# Nanobody substitutions against an NfeD-like domain

The target is an NfeD-like C-terminal domain-containing protein from Loigolactobacillus.

Target sequence: MNQSLDARLLGRHFIIDQTNEQGTISFFGIFYHFVANEPLKLGDEVVITAVTAEHLTVTKAESLLKF

Starting nanobody, numbered sequentially along the chain: EVQLVESGGGVVQPGGSLRLSCAASGFTSSLALDHWVRQAPGKGPEWVSSIFVSDGHTLYADSVKGRFTISRDNSKNTLYLQMNSLRPEDTALYYCARTVLIPIPGTGALPVTDYSSQGTLVTVSS

All structures and binding outcomes here are computed predictions, not measurements.

## 1. What do p.Phe52Lys and p.Ala109His do to the nanobody?

The mutant ranks far lower than the template, meaning the best design so far, here the starting one. In the template, binder Phe52 rests against target His13 and Val47, and binder Ala109 shares a backbone hydrogen bond with target Thr49. The mutant cannot be placed reliably, but a charged lysine plausibly suits Val47 less than an aromatic ring does.

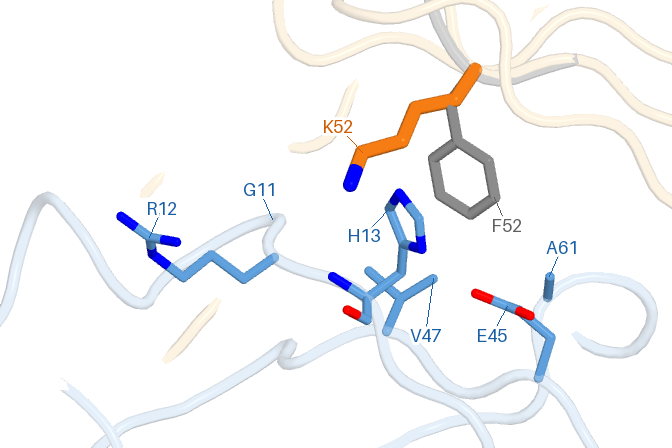
The p.Phe52Lys substitution overlaid on the template's pose, with the old side chain gray, the new one orange and target residues, including His13 and Val47, blue. Each close-up shows one of several predicted models, with close polar atoms joined by dashes; the discussion ignores those that don't recur across predictions.

## 2. How do p.Leu33Ile, p.Gly108Asn, p.Ala109Ser and p.Thr113Ile fare?

They rank about level with the template, which stays. Binder Asn108 meets target Ala50, while Ser109 touches target Leu10 and adds a hydrogen bond to the Thr49 backbone. However, binder Ile33 only grazes target Leu64, and Ile113 trades a hydrogen bond to that residue's backbone for contact with target Lys66 and Leu65. The gains and losses may cancel.

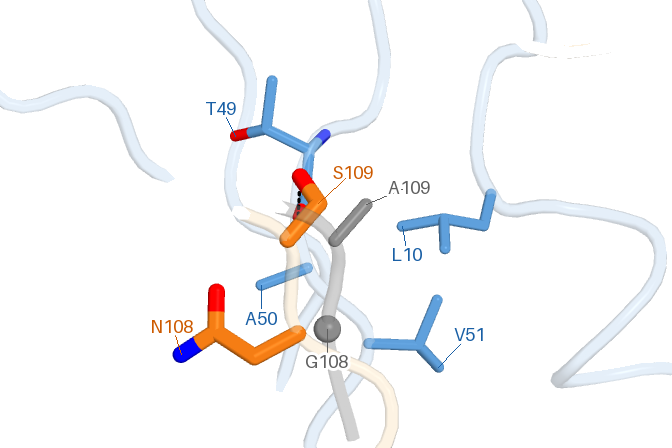
Binder p.Ala109Ser and p.Gly108Asn beside target Leu10, Thr49, Ala50 and Val51.

## 3. What follows from p.Leu33Phe, p.Phe52Leu, p.Gly108Asp and p.Tyr115Arg?

This set is expected to hurt. Template Tyr115 lies against target Leu65 and hydrogen-bonds to its backbone, and template Leu33 touches target Leu64. With no dependable model of the mutant complex, one can only infer that losing the rings at binder positions 52 and 115 costs useful nonpolar contact.

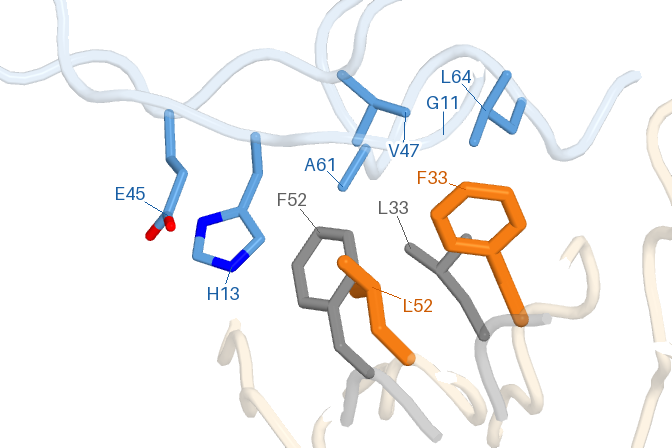
Binder p.Phe52Leu and p.Leu33Phe near target His13, Val47 and Leu64.

## 4. What happens with p.Ser54Asp and p.Ala109Thr?

The mutant ranks higher and becomes the template. Binder Ser54 had no lasting contact, whereas Asp54 lies against target Arg12 and hydrogen-bonds to the His13 backbone; its negative charge probably suits the arginine. Binder Thr109 keeps the backbone pairing with target Thr49, adds a hydrogen bond to that backbone and touches target Leu10, as befits a side chain with both a hydroxyl and a methyl group. Binder Thr107 also gains a bond to the backbone of target Val51, though a few contacts elsewhere lapse. Neither substitution can be credited alone.

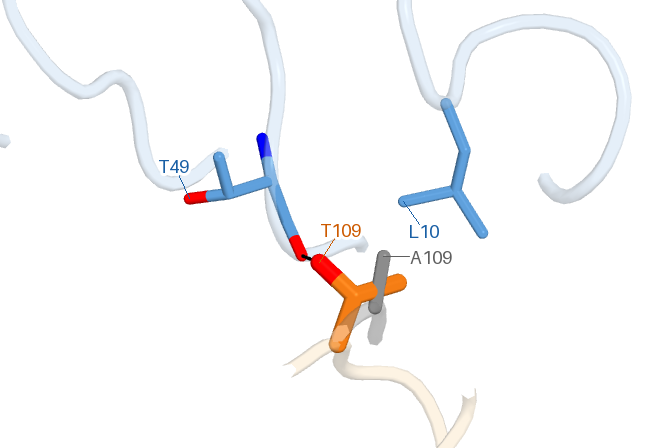
Binder p.Ala109Thr with target Leu10 and Thr49.

## 5. Where do p.Phe52Asn, p.Asp54Glu, p.His57Arg and p.Tyr115Glu rank?

They rank far lower. In the new template, Phe52 spans target His13, Glu45, Val47 and Ala61, His57 hydrogen-bonds to target Glu45, and Tyr115 leans on target Leu65 and Phe67. The mutant's placement is uncertain. Arginine could in principle pair with Glu45, but turning both aromatic residues polar probably sacrifices more.

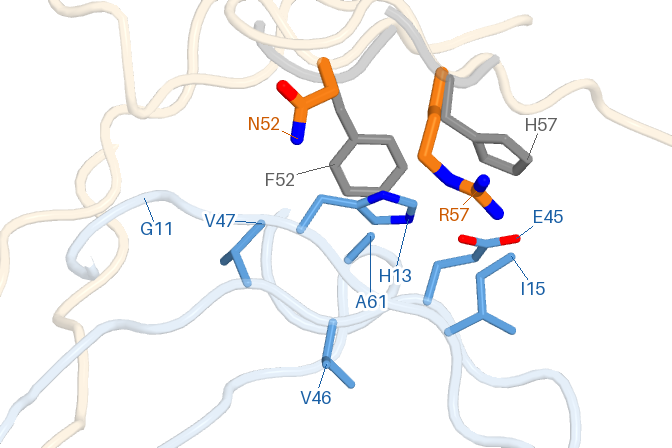
Binder p.Phe52Asn and p.His57Arg overlaid on the template's pose, near target His13, Glu45 and Val47.

## 6. What comes of p.Leu33Ile, p.Asp54Ile, p.Leu101Phe and p.Tyr115His?

The combination is expected to hurt badly, and it yields no trustworthy complex. Binder Leu33 and Leu101 only brush the target in the template. Possible costs are the loss of the Asp54 charge beside target Arg12 and a smaller, more polar ring facing target Leu65 and Phe67.

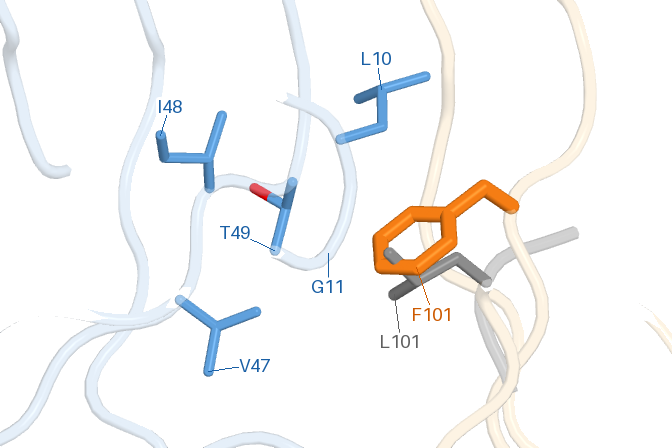
Binder p.Leu101Phe near target Leu10, Gly11, Ile48 and Thr49.

## 7. How do p.His35Ile, p.His57Val, p.Gly108Ile and p.Tyr115Ile compare?

This mutant ranks far below the template. Binder His35 and Tyr115 both touched target Leu65, and valine cannot reproduce the hydrogen bond from binder His57 to target Glu45. No reliable arrangement emerges, so the cause is open, although branched aliphatic side chains may fit poorly where flat rings or glycine sat.

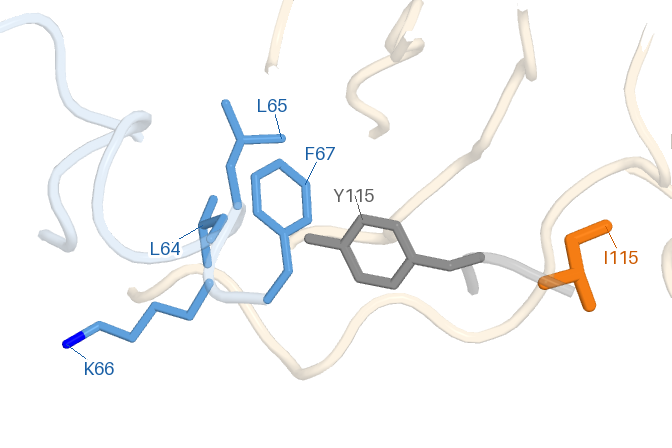
Binder p.Tyr115Ile overlaid on the template's pose, beside target Leu64 through Phe67.

## 8. What is the effect of p.Ser50Leu and p.Leu59Asp?

The pair is expected to hurt greatly. Template Ser50 skims target Leu65, and template Leu59 rests against target Glu45. The new contacts cannot be read with confidence, but aspartate could repel the glutamate, and leucine could crowd a space that held a small serine.

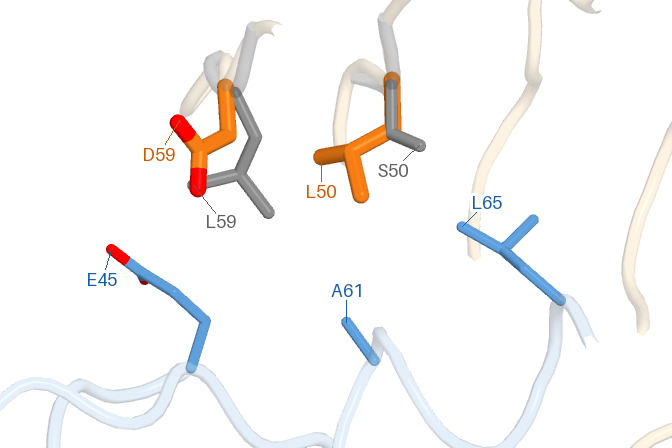
Binder p.Leu59Asp and p.Ser50Leu overlaid on the template's pose, with target Glu45, Ala61 and Leu65.

## 9. What do p.Leu33Phe, p.Phe52Glu, p.Thr107Met and p.Gly108Val bring?

The mutant ranks lower. The binder shifts, and although its Phe33 settles against target Val47 and Leu64, Glu52 keeps only a glancing touch on target His13. Binder Met107 loses threonine's hydrogen bonds to target Val51, Val108 adds little, and Asp54 lets go of target Arg12 and His13. These losses seem to outweigh the new ring's contacts.

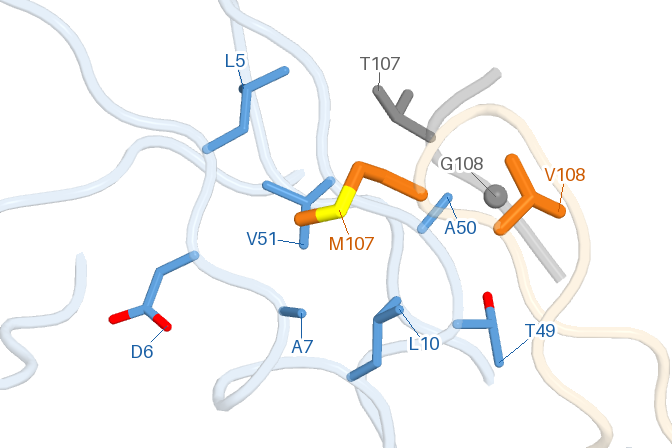
Binder p.Thr107Met and p.Gly108Val near target Ala7, Leu10, Ala50 and Val51.

## 10. How does the design respond to p.Asp54Gln and p.Pro111Leu?

It ranks much lower. Binder Gln54 finds no stable partner where aspartate engaged target Arg12 and His13, suggesting that a longer, neutral side chain is a poor stand-in. Binder Leu111 touches target Thr49, whereas proline touched target Leu64. Binder Phe52 also loses target Glu45 and Ala61, and gains elsewhere apparently fail to compensate.

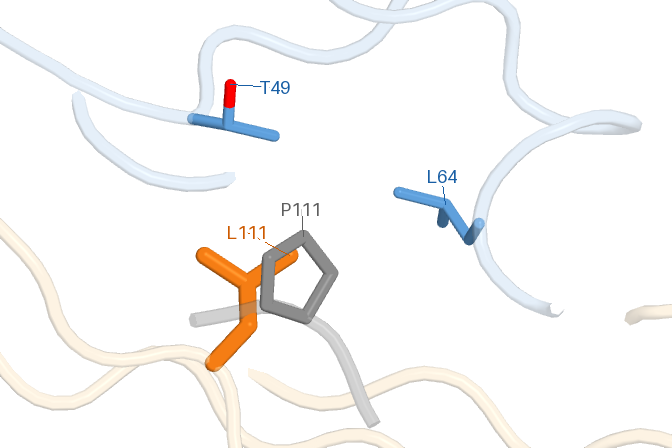
Binder p.Pro111Leu with target Thr49 and Leu64.

## 11. What about p.Phe52Gln, p.Asp54Tyr, p.Asp55Tyr and p.Thr99Ser?

Together they are expected to hurt severely. Template Phe52, Asp54 and Asp55 cluster around target His13, while template Thr99 touches target Leu64. The mutant has no credible bound structure, but bulky tyrosines in place of short hydrogen-bond acceptors could break up the cluster.

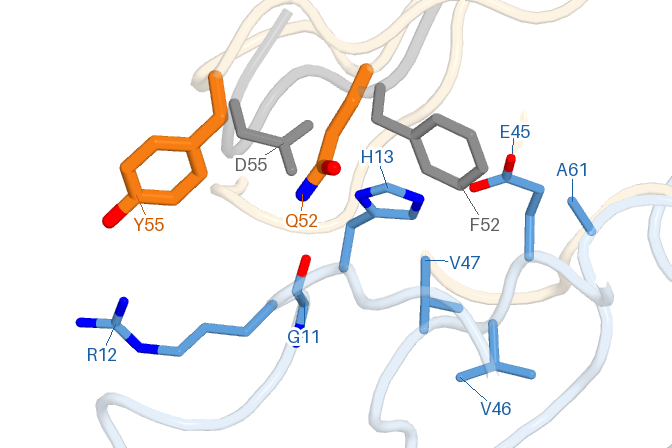
Binder p.Phe52Gln and p.Asp55Tyr overlaid on the template's pose, near target Arg12, His13 and Val47.

## 12. Where do p.Asp54Glu and p.Leu101Tyr place the mutant?

It ranks far lower, and its position on the target is unresolved. Glutamate keeps the charge of binder Asp54 but may be too long to preserve the bond to the backbone of target His13. Alternatively, tyrosine may be too large where binder Leu101 lightly met target Leu10, Gly11, Ile48 and Thr49.

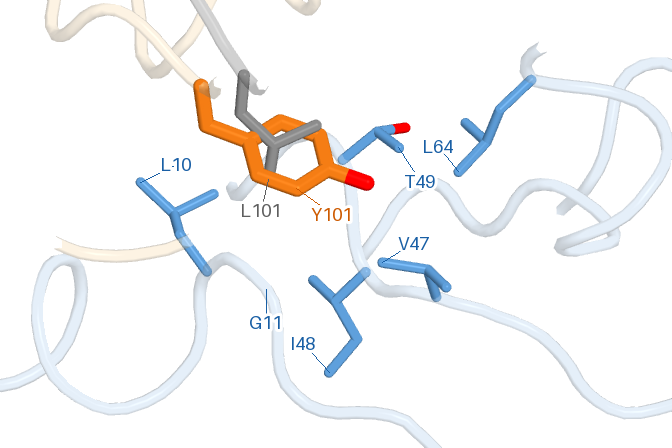
Binder p.Leu101Tyr beside target Leu10, Gly11, Ile48 and Thr49.

## 13. What results from p.Leu33Tyr, p.Leu59Ile, p.Thr109Leu and p.Tyr115Val?

The result ranks far below the template. Leucine lacks the hydroxyl that binder Thr109 offered the backbone of target Thr49, and valine has less reach than binder Tyr115 toward target Leu65 and Phe67. Either might matter, but the modelled complex is too uncertain to tell.

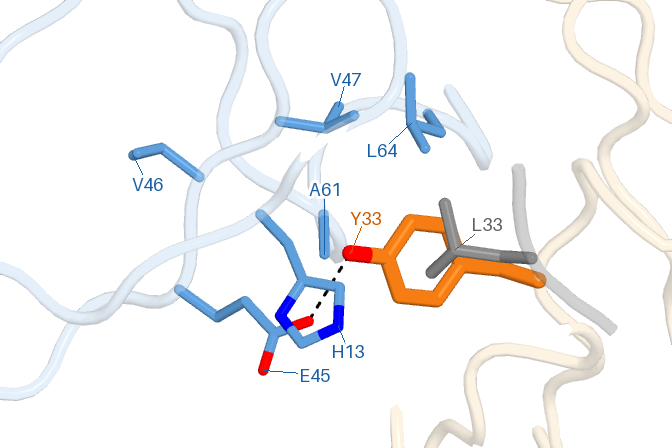
Binder p.Leu33Tyr near target Val47, Ala61 and Leu64.

## 14. How do p.Thr109Ala and p.Tyr115Phe turn out?

They are expected to hurt considerably. Each removes a hydroxyl, and the return to alanine also trims the side chain that touched target Leu10. Phenylalanine retains a ring that could face target Leu65 and Phe67, yet no convincing complex is predicted, and the effects of the substitutions cannot be separated.

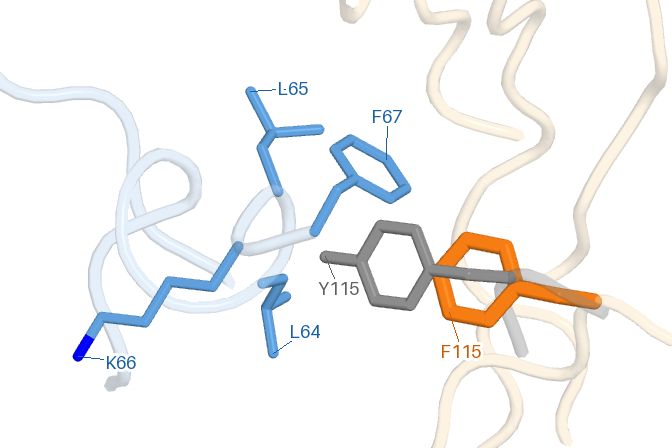
Binder p.Tyr115Phe beside target Leu64, Leu65, Lys66 and Phe67.

## 15. What changes with p.Asp54Ser and p.Thr109Ser?

The mutant ranks far lower. Back at serine, binder position 54 loses target Arg12 and His13. Binder Ser109 keeps the hydrogen bonds to target Thr49 but no longer reaches target Leu10, and binder Thr107 loses its bonds to target Val51. Threonine's methyl group may help seat this loop, though losing aspartate could also explain the drop.

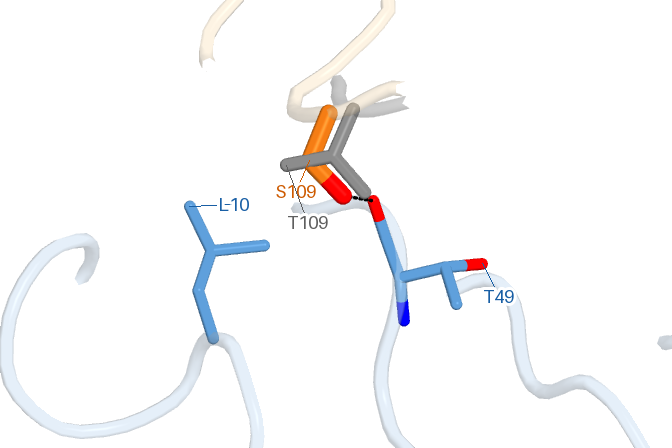
Binder p.Thr109Ser with target Leu10 and Thr49.

## 16. How do p.Leu33Tyr, p.Asp55Tyr, p.Leu59Ile and p.Thr107Val perform?

This group is expected to hurt a great deal. Template Asp55 hydrogen-bonds to target His13, and template Thr107 to the backbone of target Val51. Valine copies threonine's shape without its hydroxyl, and tyrosine lacks aspartate's carboxylate. Lost polar contacts are thus a reasonable guess, with no secure structure to confirm it.

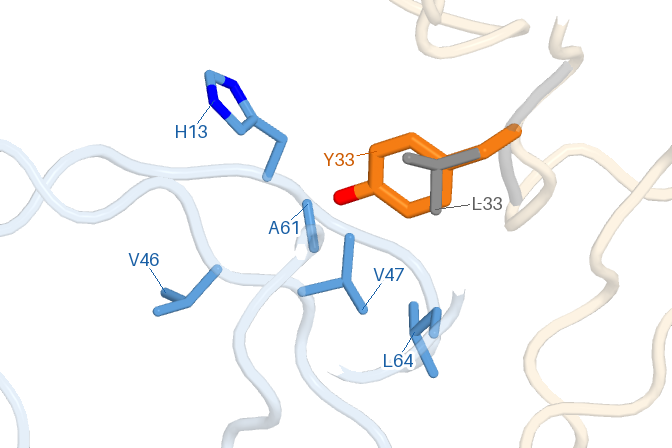
Binder p.Leu33Tyr overlaid on the template's pose, near target His13, Val47, Ala61 and Leu64.

## 17. What do p.Asp54Asn and p.Pro111Trp produce?

They produce a mutant that ranks much lower and cannot be positioned with confidence. Asparagine keeps the size of binder Asp54 but drops the charge beside target Arg12. Tryptophan replaces a compact, rigid proline against target Leu64 and could distort the binder's loop.

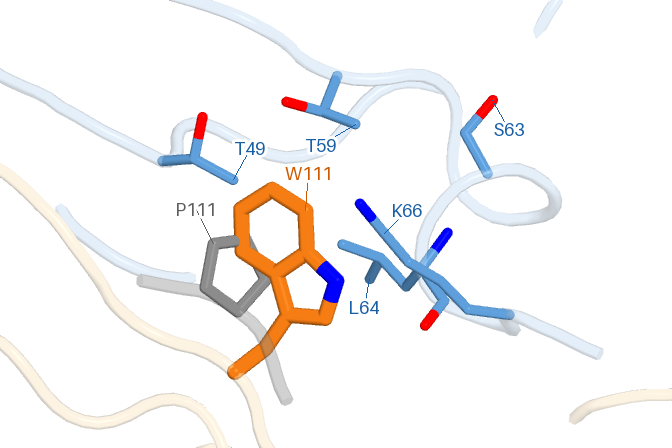
Binder p.Pro111Trp near target Thr49, Ser63, Leu64 and Lys66.

## 18. What follows from p.His57Ser, p.Gly108Asn, p.Thr113Glu and p.Asp114Asn?

The mutant ranks higher and becomes the template. The binder shifts, and its Asn108 pairs backbone to backbone with target Val51, where glycine had only brushed the target. Binder Ser57 keeps a hydrogen bond to target Glu45 while giving up target His13. Binder Glu113 has no steady partner, but Asn114 takes over the bond to the backbone of target Leu64.

Binder Leu110 now rests on target Leu10, while Asp54 leaves target Arg12 and the His13 backbone. The gain may reflect the reseated loop more than any single side chain.

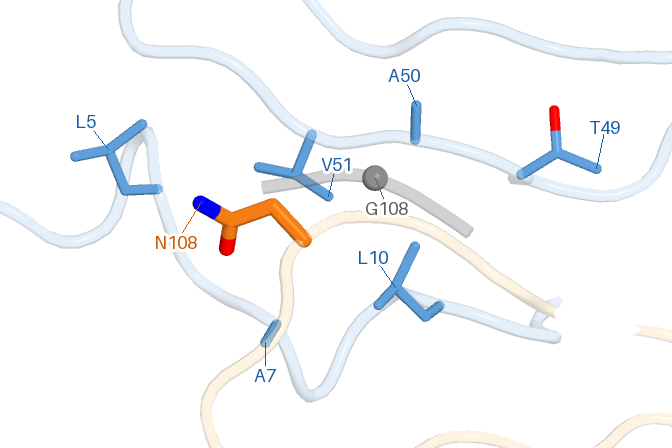
Binder p.Gly108Asn near target Leu10, Thr49, Ala50 and Val51.

## 19. What happens with p.Thr58Arg, p.Leu59Trp, p.Thr109Gln and p.Leu110His?

These substitutions are expected to hurt sharply. Template Leu110 nestles against target Leu10, Gly11 and Thr49 and pairs with the Thr49 backbone; in the shifted mutant, His110 touches only target Ala50, and binder Gln109 has no stable contact. Binder Arg58 merely grazes target His13. Binder Trp59 spreads over target His13, Glu45, Val47 and Ala61, perhaps displacing binder Phe52, which loses His13 and Glu45.

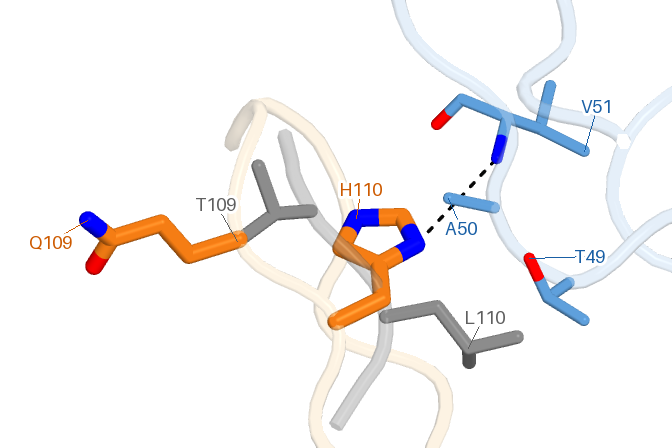
Binder p.Leu110His and p.Thr109Gln, with the template overlaid on the mutant's pose, beside target Thr49, Ala50 and Val51.

## Which design ranks highest?

Mutant 18 does, carrying p.Ser54Asp and p.Ala109Thr along with p.His57Ser, p.Gly108Asn, p.Thr113Glu and p.Asp114Asn. It ranks far higher than the start, and its interface is predicted with moderate confidence.

Final sequence: EVQLVESGGGVVQPGGSLRLSCAASGFTSSLALDHWVRQAPGKGPEWVSSIFVDDGSTLYADSVKGRFTISRDNSKNTLYLQMNSLRPEDTALYYCARTVLIPIPGTNTLPVENYSSQGTLVTVSS

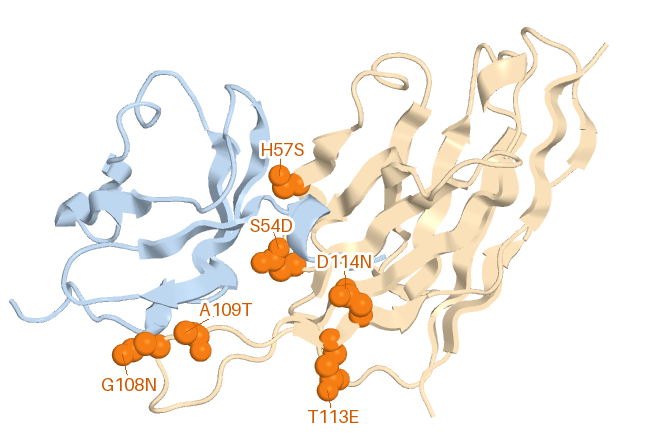
The final complex, with the target pale blue, the binder pale orange and side chains that differ from the start as orange spheres.

## What does this target want from a binder?

Because every mutant combines substitutions, preferences at single positions are inferences. Around target His13, Glu45, Val47 and Ala61, the predictions favor an aromatic binder Phe52, supported by Leu59, a hydrogen-bonding side chain at 57, and short aspartates at 54 and 55 that bond to His13. Every mutant replacing Phe52 or Asp54 ranks lower.

Along the target strand from Thr49 to Val51, they favor backbone pairing, finally supplied by binder Asn108 and Leu110, with the leucine also covering target Leu10. Every mutant replacing the intervening Thr109 ranks far lower.

At the target's tail, they favor mostly nonpolar contact: binder Thr99 against Leu64, His35 against Leu65, and Val37 and Pro45 against Phe67. Binder Trp47 rests on target Glu62, and Asn114 bonds to the Leu64 backbone. Binder Tyr115 is not among the final contacts, but every mutant replacing it ranks lower.

The predictions argue against sets that put aromatic bulk at binder positions 33, 55, 101 or 111, place an acid at 59 facing target Glu45, or swap the nonpolar Leu110 for histidine.